# Substitutions in a minibinder against archaeal Sm protein B

The binder covers a surface of archaeal Sm protein B formed mainly by β-strands, where a patch of phenylalanine, valine and alanine side chains is bordered by arginines and an aspartate. It is a 64-residue minibinder, and in the starting design it meets this surface with two helices. All structures and binding effects described here are inferred by computation, and none has been measured.

Target sequence: MDSSRPLDALNNSRGKRVIVDLKNGWRFVGKLHAFDIHINTVLEEAEEYEPKNKTVITQVDEKTSEQVVLGDKELKRKLGTVFIRGDTITNISVQ

Starting binder sequence: SEEDVFDAQEEDLEYFKESLEDEIEELEDGDDEETKEELENYKDSLEVVEKMLEKFEEERRRNQ

Predicted structure:
């Protein structure tokens, strides 16, 4: 019998900080406050992270530098309570 | 515009509320401990969504 309980992981994460990755590359981090079977999600104390490729120049020796592109996300702004549509989410994990 | 964003978010929250109400109704008759815990989590989620909708309704009333 297929049930709506595929969300057991989310049920266990209620009240914890989670990382929500979106289809557009953005990321939200916040306390899991509400969710449904469609993964519509409300976070508290949410932080919004922008998808950024950062270029870091690493000095290999005194005459040589190497450019390294880091695929990190960058904190864009802090938010309070945020609603995130489930159809925009690719992944939710516990922080 | 802010009004268009406001209306879209309110509609999404109303759908969210309906989804939670359906899940709660589906689970209310369960008697095992896992179902009771899940039901409580969805009820807490519903309370959150209802409070958010109350804020949207207050803002709508104020702008009328």
């Amino acid at each position: 019998m297929d049930s709506s309980r595929p969300l057991d992981a989310l049920n266990n994460s209620r009240g914890k900080r989670v990382i929500v990755d979106l289809k557009n590359g953005w990321r939200f981090v916040g306390k899991l406050h509400a969710f449904d079977i469609h993964i519509n999600t409300v976070l508290e104390e949410a932080e919004e992270y922008e998808p950024k490729n950062k270029t870091v120049i690493t000095q290999v020796d005194e005459k040589t530098s190497e450019q390294v592109v880091l695929g990190d996300k960058e904190l864009k702004r802090k938010l309070g309570t945020v609603f995130i549509r489930g159809d925009t989410i690719t992944n939710i994990s516990v922080q | 515009s802010e009004e268009d964003v406001f209306d879209a978010q309110e509609e999404d929250l109303e759908y969210f509320k309906e989804s939670l109400e359906d899940e709660i109704e589906e689970l209310e008759d369960g008697d095992d401990e896992e179902t009771k815990e899940e039901l409580e989590n969805y009820k807490d989620s519903l309370e959150v969504v209802e409070k958010m909708l109350e804020k949207f309704e207050e803002e709508r009333r104020r702008n009328q």

On binder helix 1, F16 lies across the middle of the patch, L13 touches target F83, D12 pairs with target R85, and S19 hydrogen-bonds to target D36. On helix 2, S45 hydrogen-bonds to target R14 and the backbone of target F35, while V48 and M52 rest against the strands. Each variant is compared with the template, meaning the best design up to that point, which is initially the starting design. Substitutions always refer to binder residues.

(1) If T35->Y is engineered into the binder, the target is predicted to find it an essentially unchanged partner. T35, on helix 2, has no persistent contact with the target, and the tyrosine acquires none. An aromatic ring offers more surface for burial, but at this position it apparently has nothing to settle against. The template keeps T35.

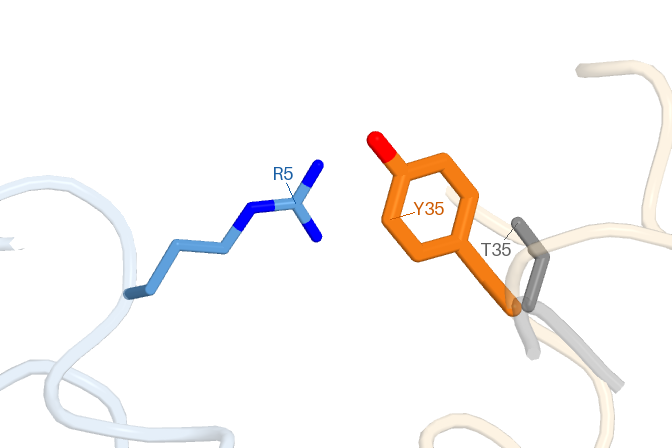
T35->Y is shown with target R5, with the old side chain in gray, the new one in orange and the target in blue. Dashes in these pictures mark polar contacts in a single prediction; a bond that most other predictions lack is treated as absent in the text.

(2) With F16->L, the modelled association with the target deteriorates. The phenylalanine on helix 1 spans target A34, F35, D36, N40 and F83, whereas leucine reaches only D36. The binder also shifts, losing the salt bridge from its D12 to target R85 and the contacts of its L13 and Y42 with target F83 and F35, respectively. New contacts from binder N41 to target N11 and R14 do not make up the difference. Leucine is hydrophobic too, so the ring's breadth and flatness are probably what matter. F16 stays.

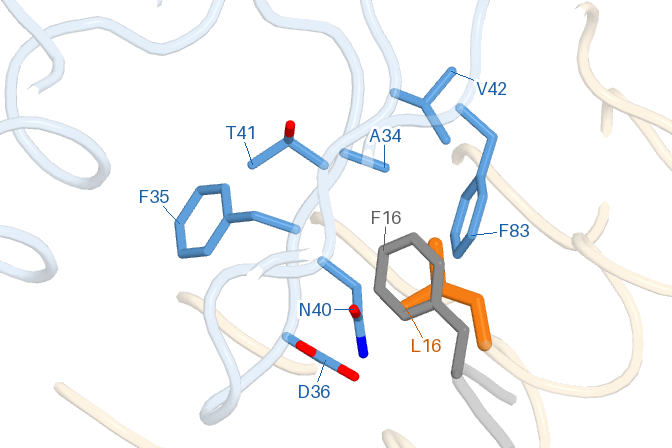
F16->L is shown with target A34, F35, D36, N40, V42 and F83.

(3) In predicted binding, the S45->A variant is severely impaired. The serine on helix 2 sits against target A34 and hydrogen-bonds to target R14 and the backbone of target F35. With alanine, the binder cannot be placed reliably on the target. Because the substitution removes only the hydroxyl group, those hydrogen bonds are likely to be important for locating the helix. The variant is set aside.

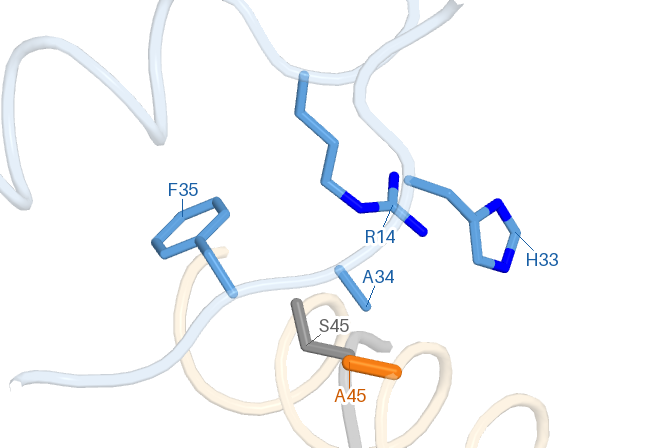
S45->A is shown with target R14, H33, A34 and F35.

(4) When V48->L is introduced into the template, computed binding declines. V48 lies about a helical turn beyond S45, against target H33 and A34. The leucine variant has no dependable bound arrangement, so its contacts cannot be described. One possibility is that helix 2 runs too close to the target here to accommodate a longer side chain. V48 is retained.

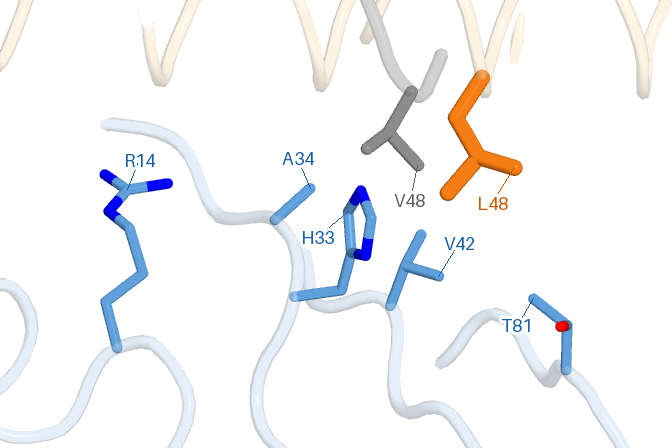
V48->L is shown with target R14, H33, A34, V42 and T81.

(5) If S45->D is built into the binder, the target is expected to find it a tighter partner. Aspartate preserves the serine's contact with target A34 and its hydrogen bond to the backbone of target F35, while the hydrogen bond to target R14 becomes a salt bridge. Elsewhere, binder F16 gains contact with target V42, and binder Y42 loses contact with target F35. A short carboxylate appears well suited to this site, since it can accept a backbone hydrogen bond and pair with the arginine's positive charge at the same time. This variant becomes the template.

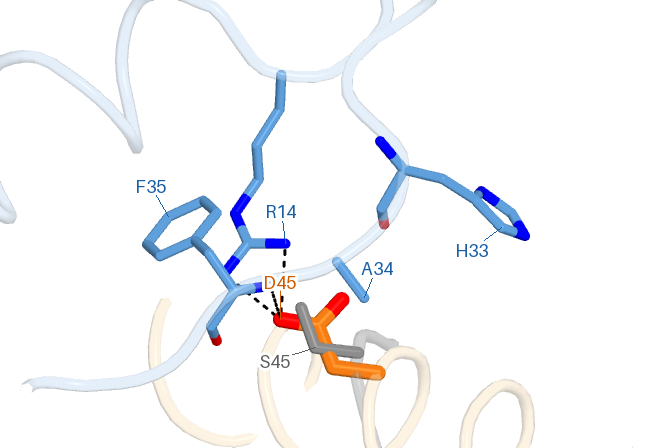
S45->D is shown with target R14, H33, A34 and F35.

(6) With D12->Y, the predicted association deteriorates sharply. D12, on helix 1, lies against target F83 and R85 and forms a salt bridge with the latter. Tyrosine could in principle stack on either residue, but the modelling yields no trustworthy complex. The cause may be the lost negative charge, the added bulk or both, and this variant does not separate them. D12 remains in the template.

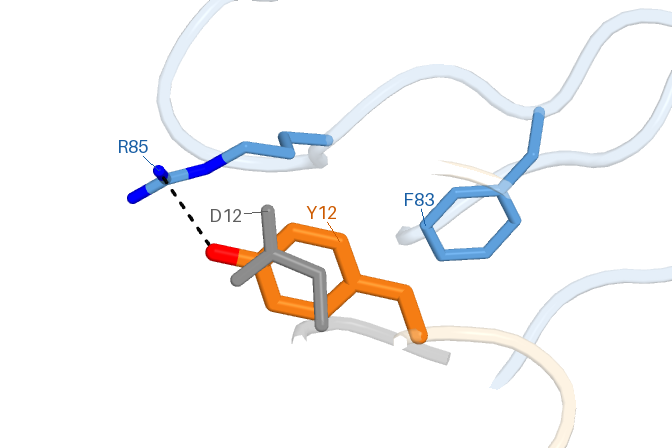
D12->Y is shown with target F83 and R85.

(7) In terms of modelled binding, the F16->L variant of the D45 template is severely impaired. In this template the ring touches target V42 as well as A34, F35, D36, N40 and F83. Leucine gave a shifted complex in variant 2, and here it leaves the binder's position unresolved. The salt bridge added on helix 2 apparently cannot stand in for aromatic packing on helix 1. The substitution is not adopted.

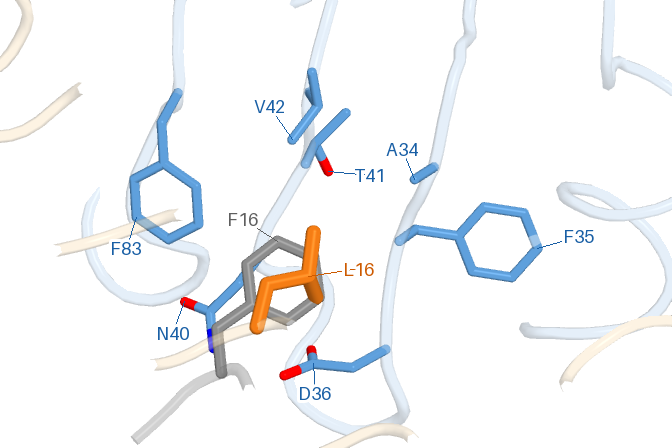
F16->L is shown among target A34, F35, D36, N40, V42 and F83.

(8) When D4->H is introduced into the template, predicted binding improves. D4, in the binder's N-terminal strand, has no lasting contact with the target. Histidine lies against target L79 and V82, and its backbone hydrogen-bonds to the backbones of target T81 and F83, as neighbouring strands do in a β-sheet. Adjacent residues also engage: binder V5 now touches target F83, and binder F6 reaches target L22 and W26. On helix 2, V48 loses its contact with target A34. Aspartate is a poor strand former and is costly to bury beside nonpolar groups, so histidine may help both through its own packing and by letting the backbone pair. H4 is carried forward with D45.

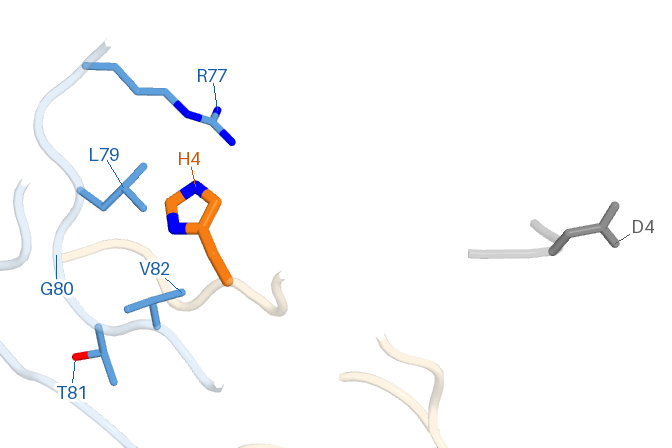
D4->H is shown with target R77, L79, G80, T81 and V82, with the previous binder superimposed on the new pose.

(9) If F6->Y is engineered into the binder, the target is predicted to find it much the same partner. F6, in the loop after the strand, nestles against target L22, W26 and F28 and shares a backbone hydrogen bond with target F83. Tyrosine keeps the backbone bond and the contacts with target L22 and F28, gives up target W26, and hydrogen-bonds to target N24. The polar gain may roughly offset the lost packing. The template keeps F6.

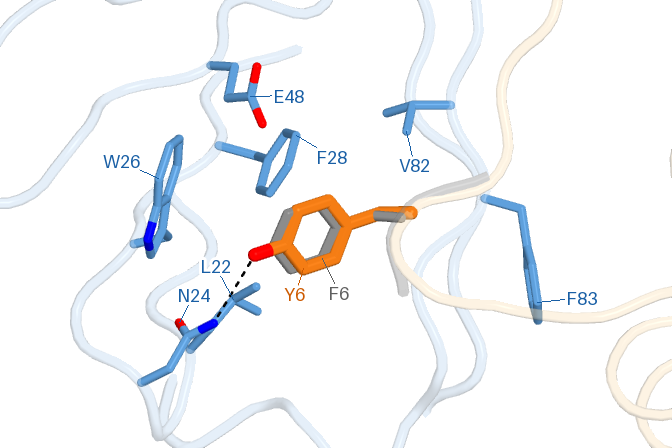
F6->Y is shown with target L22, N24, W26, F28 and F83.

(10) With D45->V, the computed association deteriorates greatly. The aspartate's salt bridge to target R14 and its hydrogen bond to the backbone of target F35 both need polar side-chain atoms, which valine lacks. No well-defined complex emerges. As with alanine in variant 3, a nonpolar group probably leaves these target groups without a partner, and valine's β-branching may also disfavor the helix. D45 is retained.

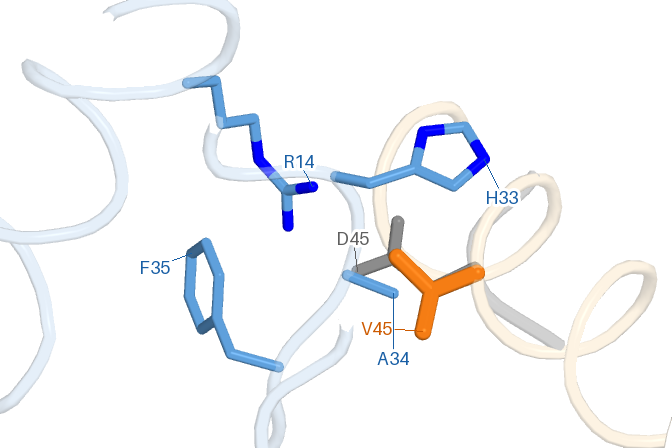
D45->V is shown with target R14, H33, A34 and F35, with the variant superimposed on the earlier design's pose.

(11) Binding-wise, the S19->Y variant is predicted to be heavily impaired. S19 sits about a turn beyond F16 on helix 1, where it touches target D36 and hydrogen-bonds to it. With tyrosine, the placement of the binder becomes uncertain. Both residues carry a hydroxyl, but tyrosine holds it at the far end of a rigid ring, which probably overshoots the target aspartate and crowds the interface. S19 stays.

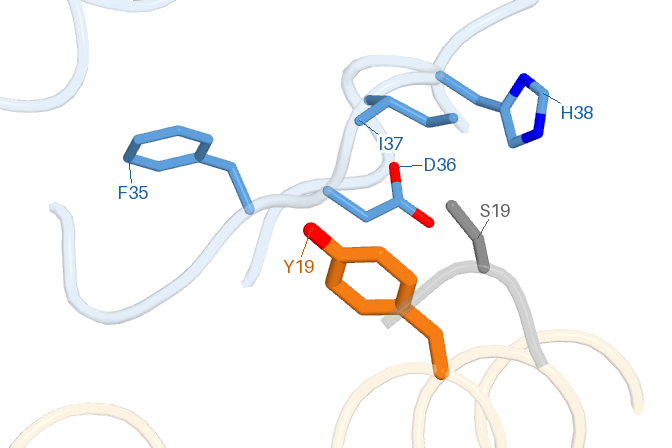
S19->Y is shown with target F35, D36, I37 and H38.

(12) When D45->Q is introduced into the template, modelled binding declines steeply. No reliable bound structure is obtained to compare with the aspartate's hold on target R14, A34 and F35. Glutamine can form hydrogen bonds, so polarity alone appears insufficient at this position. It is uncharged and one methylene longer than aspartate, and either difference could spoil the fit between the target's arginine and backbone. The template is unchanged.

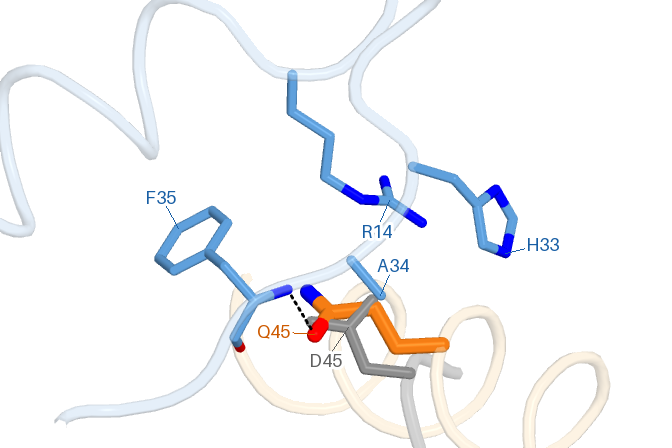
D45->Q is shown with target R14, H33, A34 and F35.

(13) If F6->M is built into the binder, the target is expected to find it a looser partner. Phenylalanine contacts target L22, W26 and F28 and pairs through its backbone with target F83, whereas methionine maintains no contact with the target. The loss extends to binder H4, which parts from target L79 and V82 and loses its backbone bond to target T81, although binder V48 picks up target A34. Together with the tolerated tyrosine, this suggests that an aromatic ring at position 6 holds the N-terminal strand in place better than a flexible hydrophobic chain does. F6 is kept.

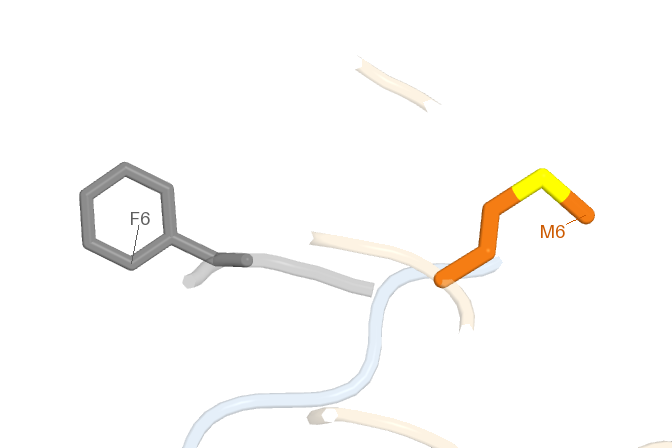
F6->M is shown with the previous binder superimposed on the new pose and no target residue near enough to be drawn.

(14) With F16->L, now in the template carrying H4 and D45, the predicted association deteriorates sharply. The ring covers the same patch of target A34, F35, D36, N40, V42 and F83, and with leucine the binder again has no clear position. The additional contacts along the N-terminal strand thus do not appear to make the central aromatic residue dispensable. F16 remains.

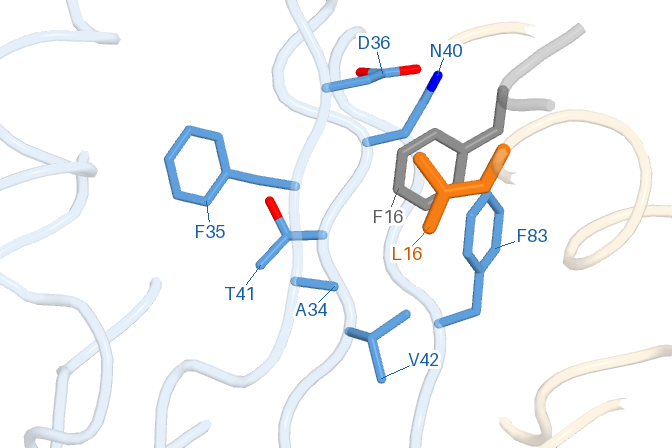
F16->L is shown beside target A34, F35, D36, N40, V42 and F83.

(15) In computed binding, the V5->L variant is improved. Valine and leucine at this strand position both lie against target F83, and the only other change is the loss of a hydrogen bond from binder E38 to target N11. The contacts therefore do not explain the gain, although the longer leucine might fit more closely against the target's ring. L5 joins H4 and D45 in the template.

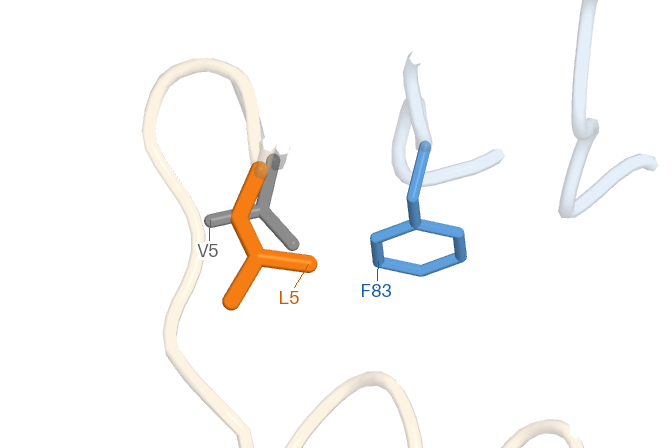
V5->L is shown with target F83.

(16) When D45->N is introduced into the template, predicted binding declines greatly. Asparagine has nearly the shape of aspartate and keeps both the contact with target A34 and the hydrogen bond to the backbone of target F35, but the salt bridge to target R14 is reduced to a hydrogen bond. The N-terminal strand also loosens: binder E2 and H4 lose their backbone bonds to target T81, and H4 leaves target L79. Binder N41 gains a backbone hydrogen bond to target R14 and binder Y42 touches target L7, without compensating. This close comparison points to charge as the source of aspartate's advantage, though the local contacts do not explain why the distant strand is affected. D45 stays.

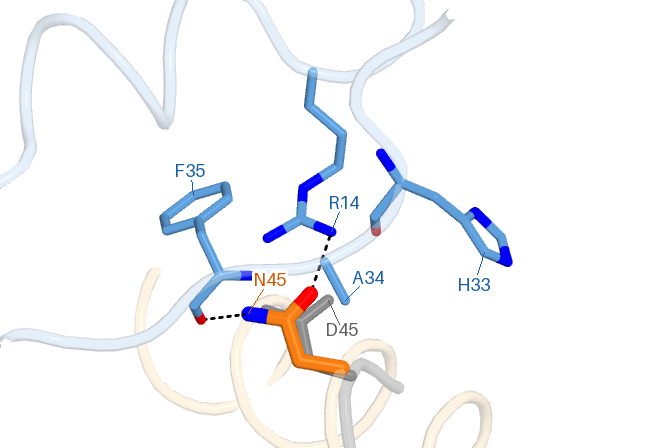
D45->N is shown with target R14, H33, A34 and F35.

(17) If F16->V is engineered into the binder, the target is predicted to find it a far looser partner. Valine is smaller even than leucine and is unlikely to reach across from target A34 to target F83 as the ring does. The modelling settles on no credible complex. The result agrees with the leucine variants in suggesting that this site needs a broad side chain. F16 is retained.

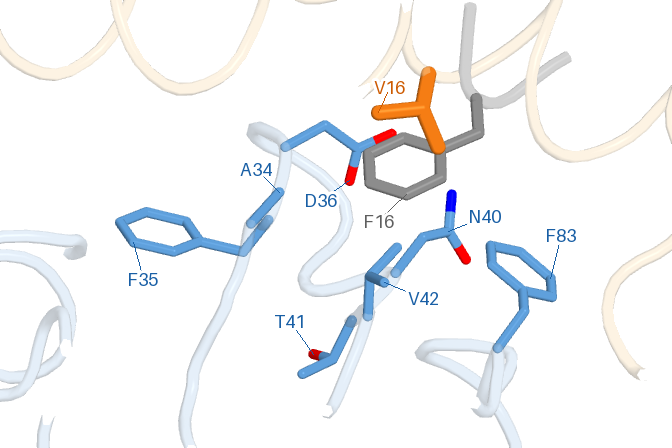
F16->V is shown with target A34, F35, D36, N40, V42 and F83.

(18) With E2->D, the modelled association seems to hold. E2, near the start of the strand, engages the target through a backbone hydrogen bond with target T81. Aspartate preserves this bond and adds one to the backbone of target G80, with no clear benefit. The main-chain pairing probably matters more here than the length of the acidic side chain. The template keeps E2.

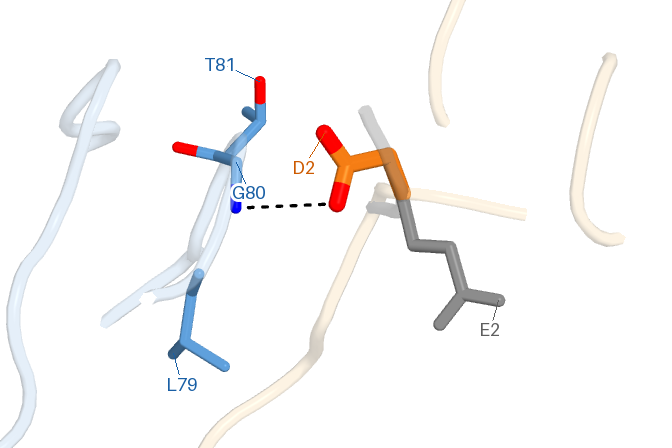
E2->D is shown with target L79, G80 and T81.

The best design overall is variant 15, which carries D4->H + V5->L + S45->D. It is predicted to bind far better than the starting design, and its interface is modelled with confidence.

Final binder sequence: SEEHLFDAQEEDLEYFKESLEDEIEELEDGDDEETKEELENYKDDLEVVEKMLEKFEEERRRNQ

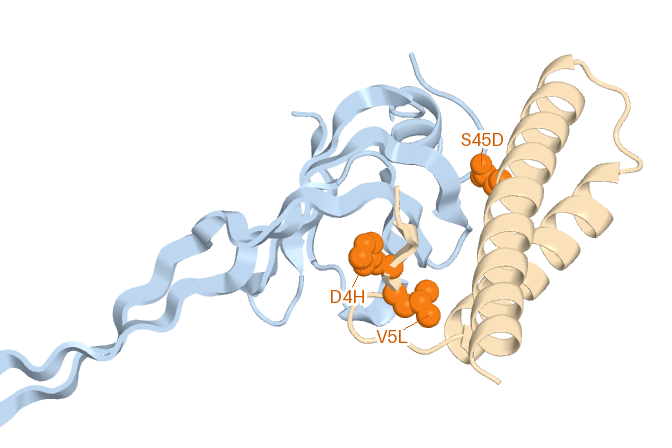
The whole final complex is shown with the target in pale blue, the binder in pale orange and the side chains that differ from the start as orange spheres.

For this target, the predictions favor a binder that combines an aromatic centre, short polar side chains around it and a paired strand. The centre is binder F16, spread over the patch that includes target A34, V42 and F83. At binder position 45, aspartate is the best residue examined, pairing with target R14 while bonding to the backbone of target F35. Serine is workable but less favorable. The predictions also favor keeping binder D12 opposite target R85, the small hydroxyl side chain of S19 at target D36, and the compact V48 against target H33 and A34.

Along target T81 to F83, they favor backbone pairing supported by side-chain packing: histidine over aspartate at binder position 4, leucine over valine at position 5, and phenylalanine or tyrosine at position 6, facing target L22 and F28. The substitutions examined at binder positions 2 and 35 make little predicted difference. The changes to avoid, according to the models, are smaller aliphatic residues at position 16, methionine at 6, tyrosine at 12 or 19, leucine at 48, and nonpolar or amide side chains at 45.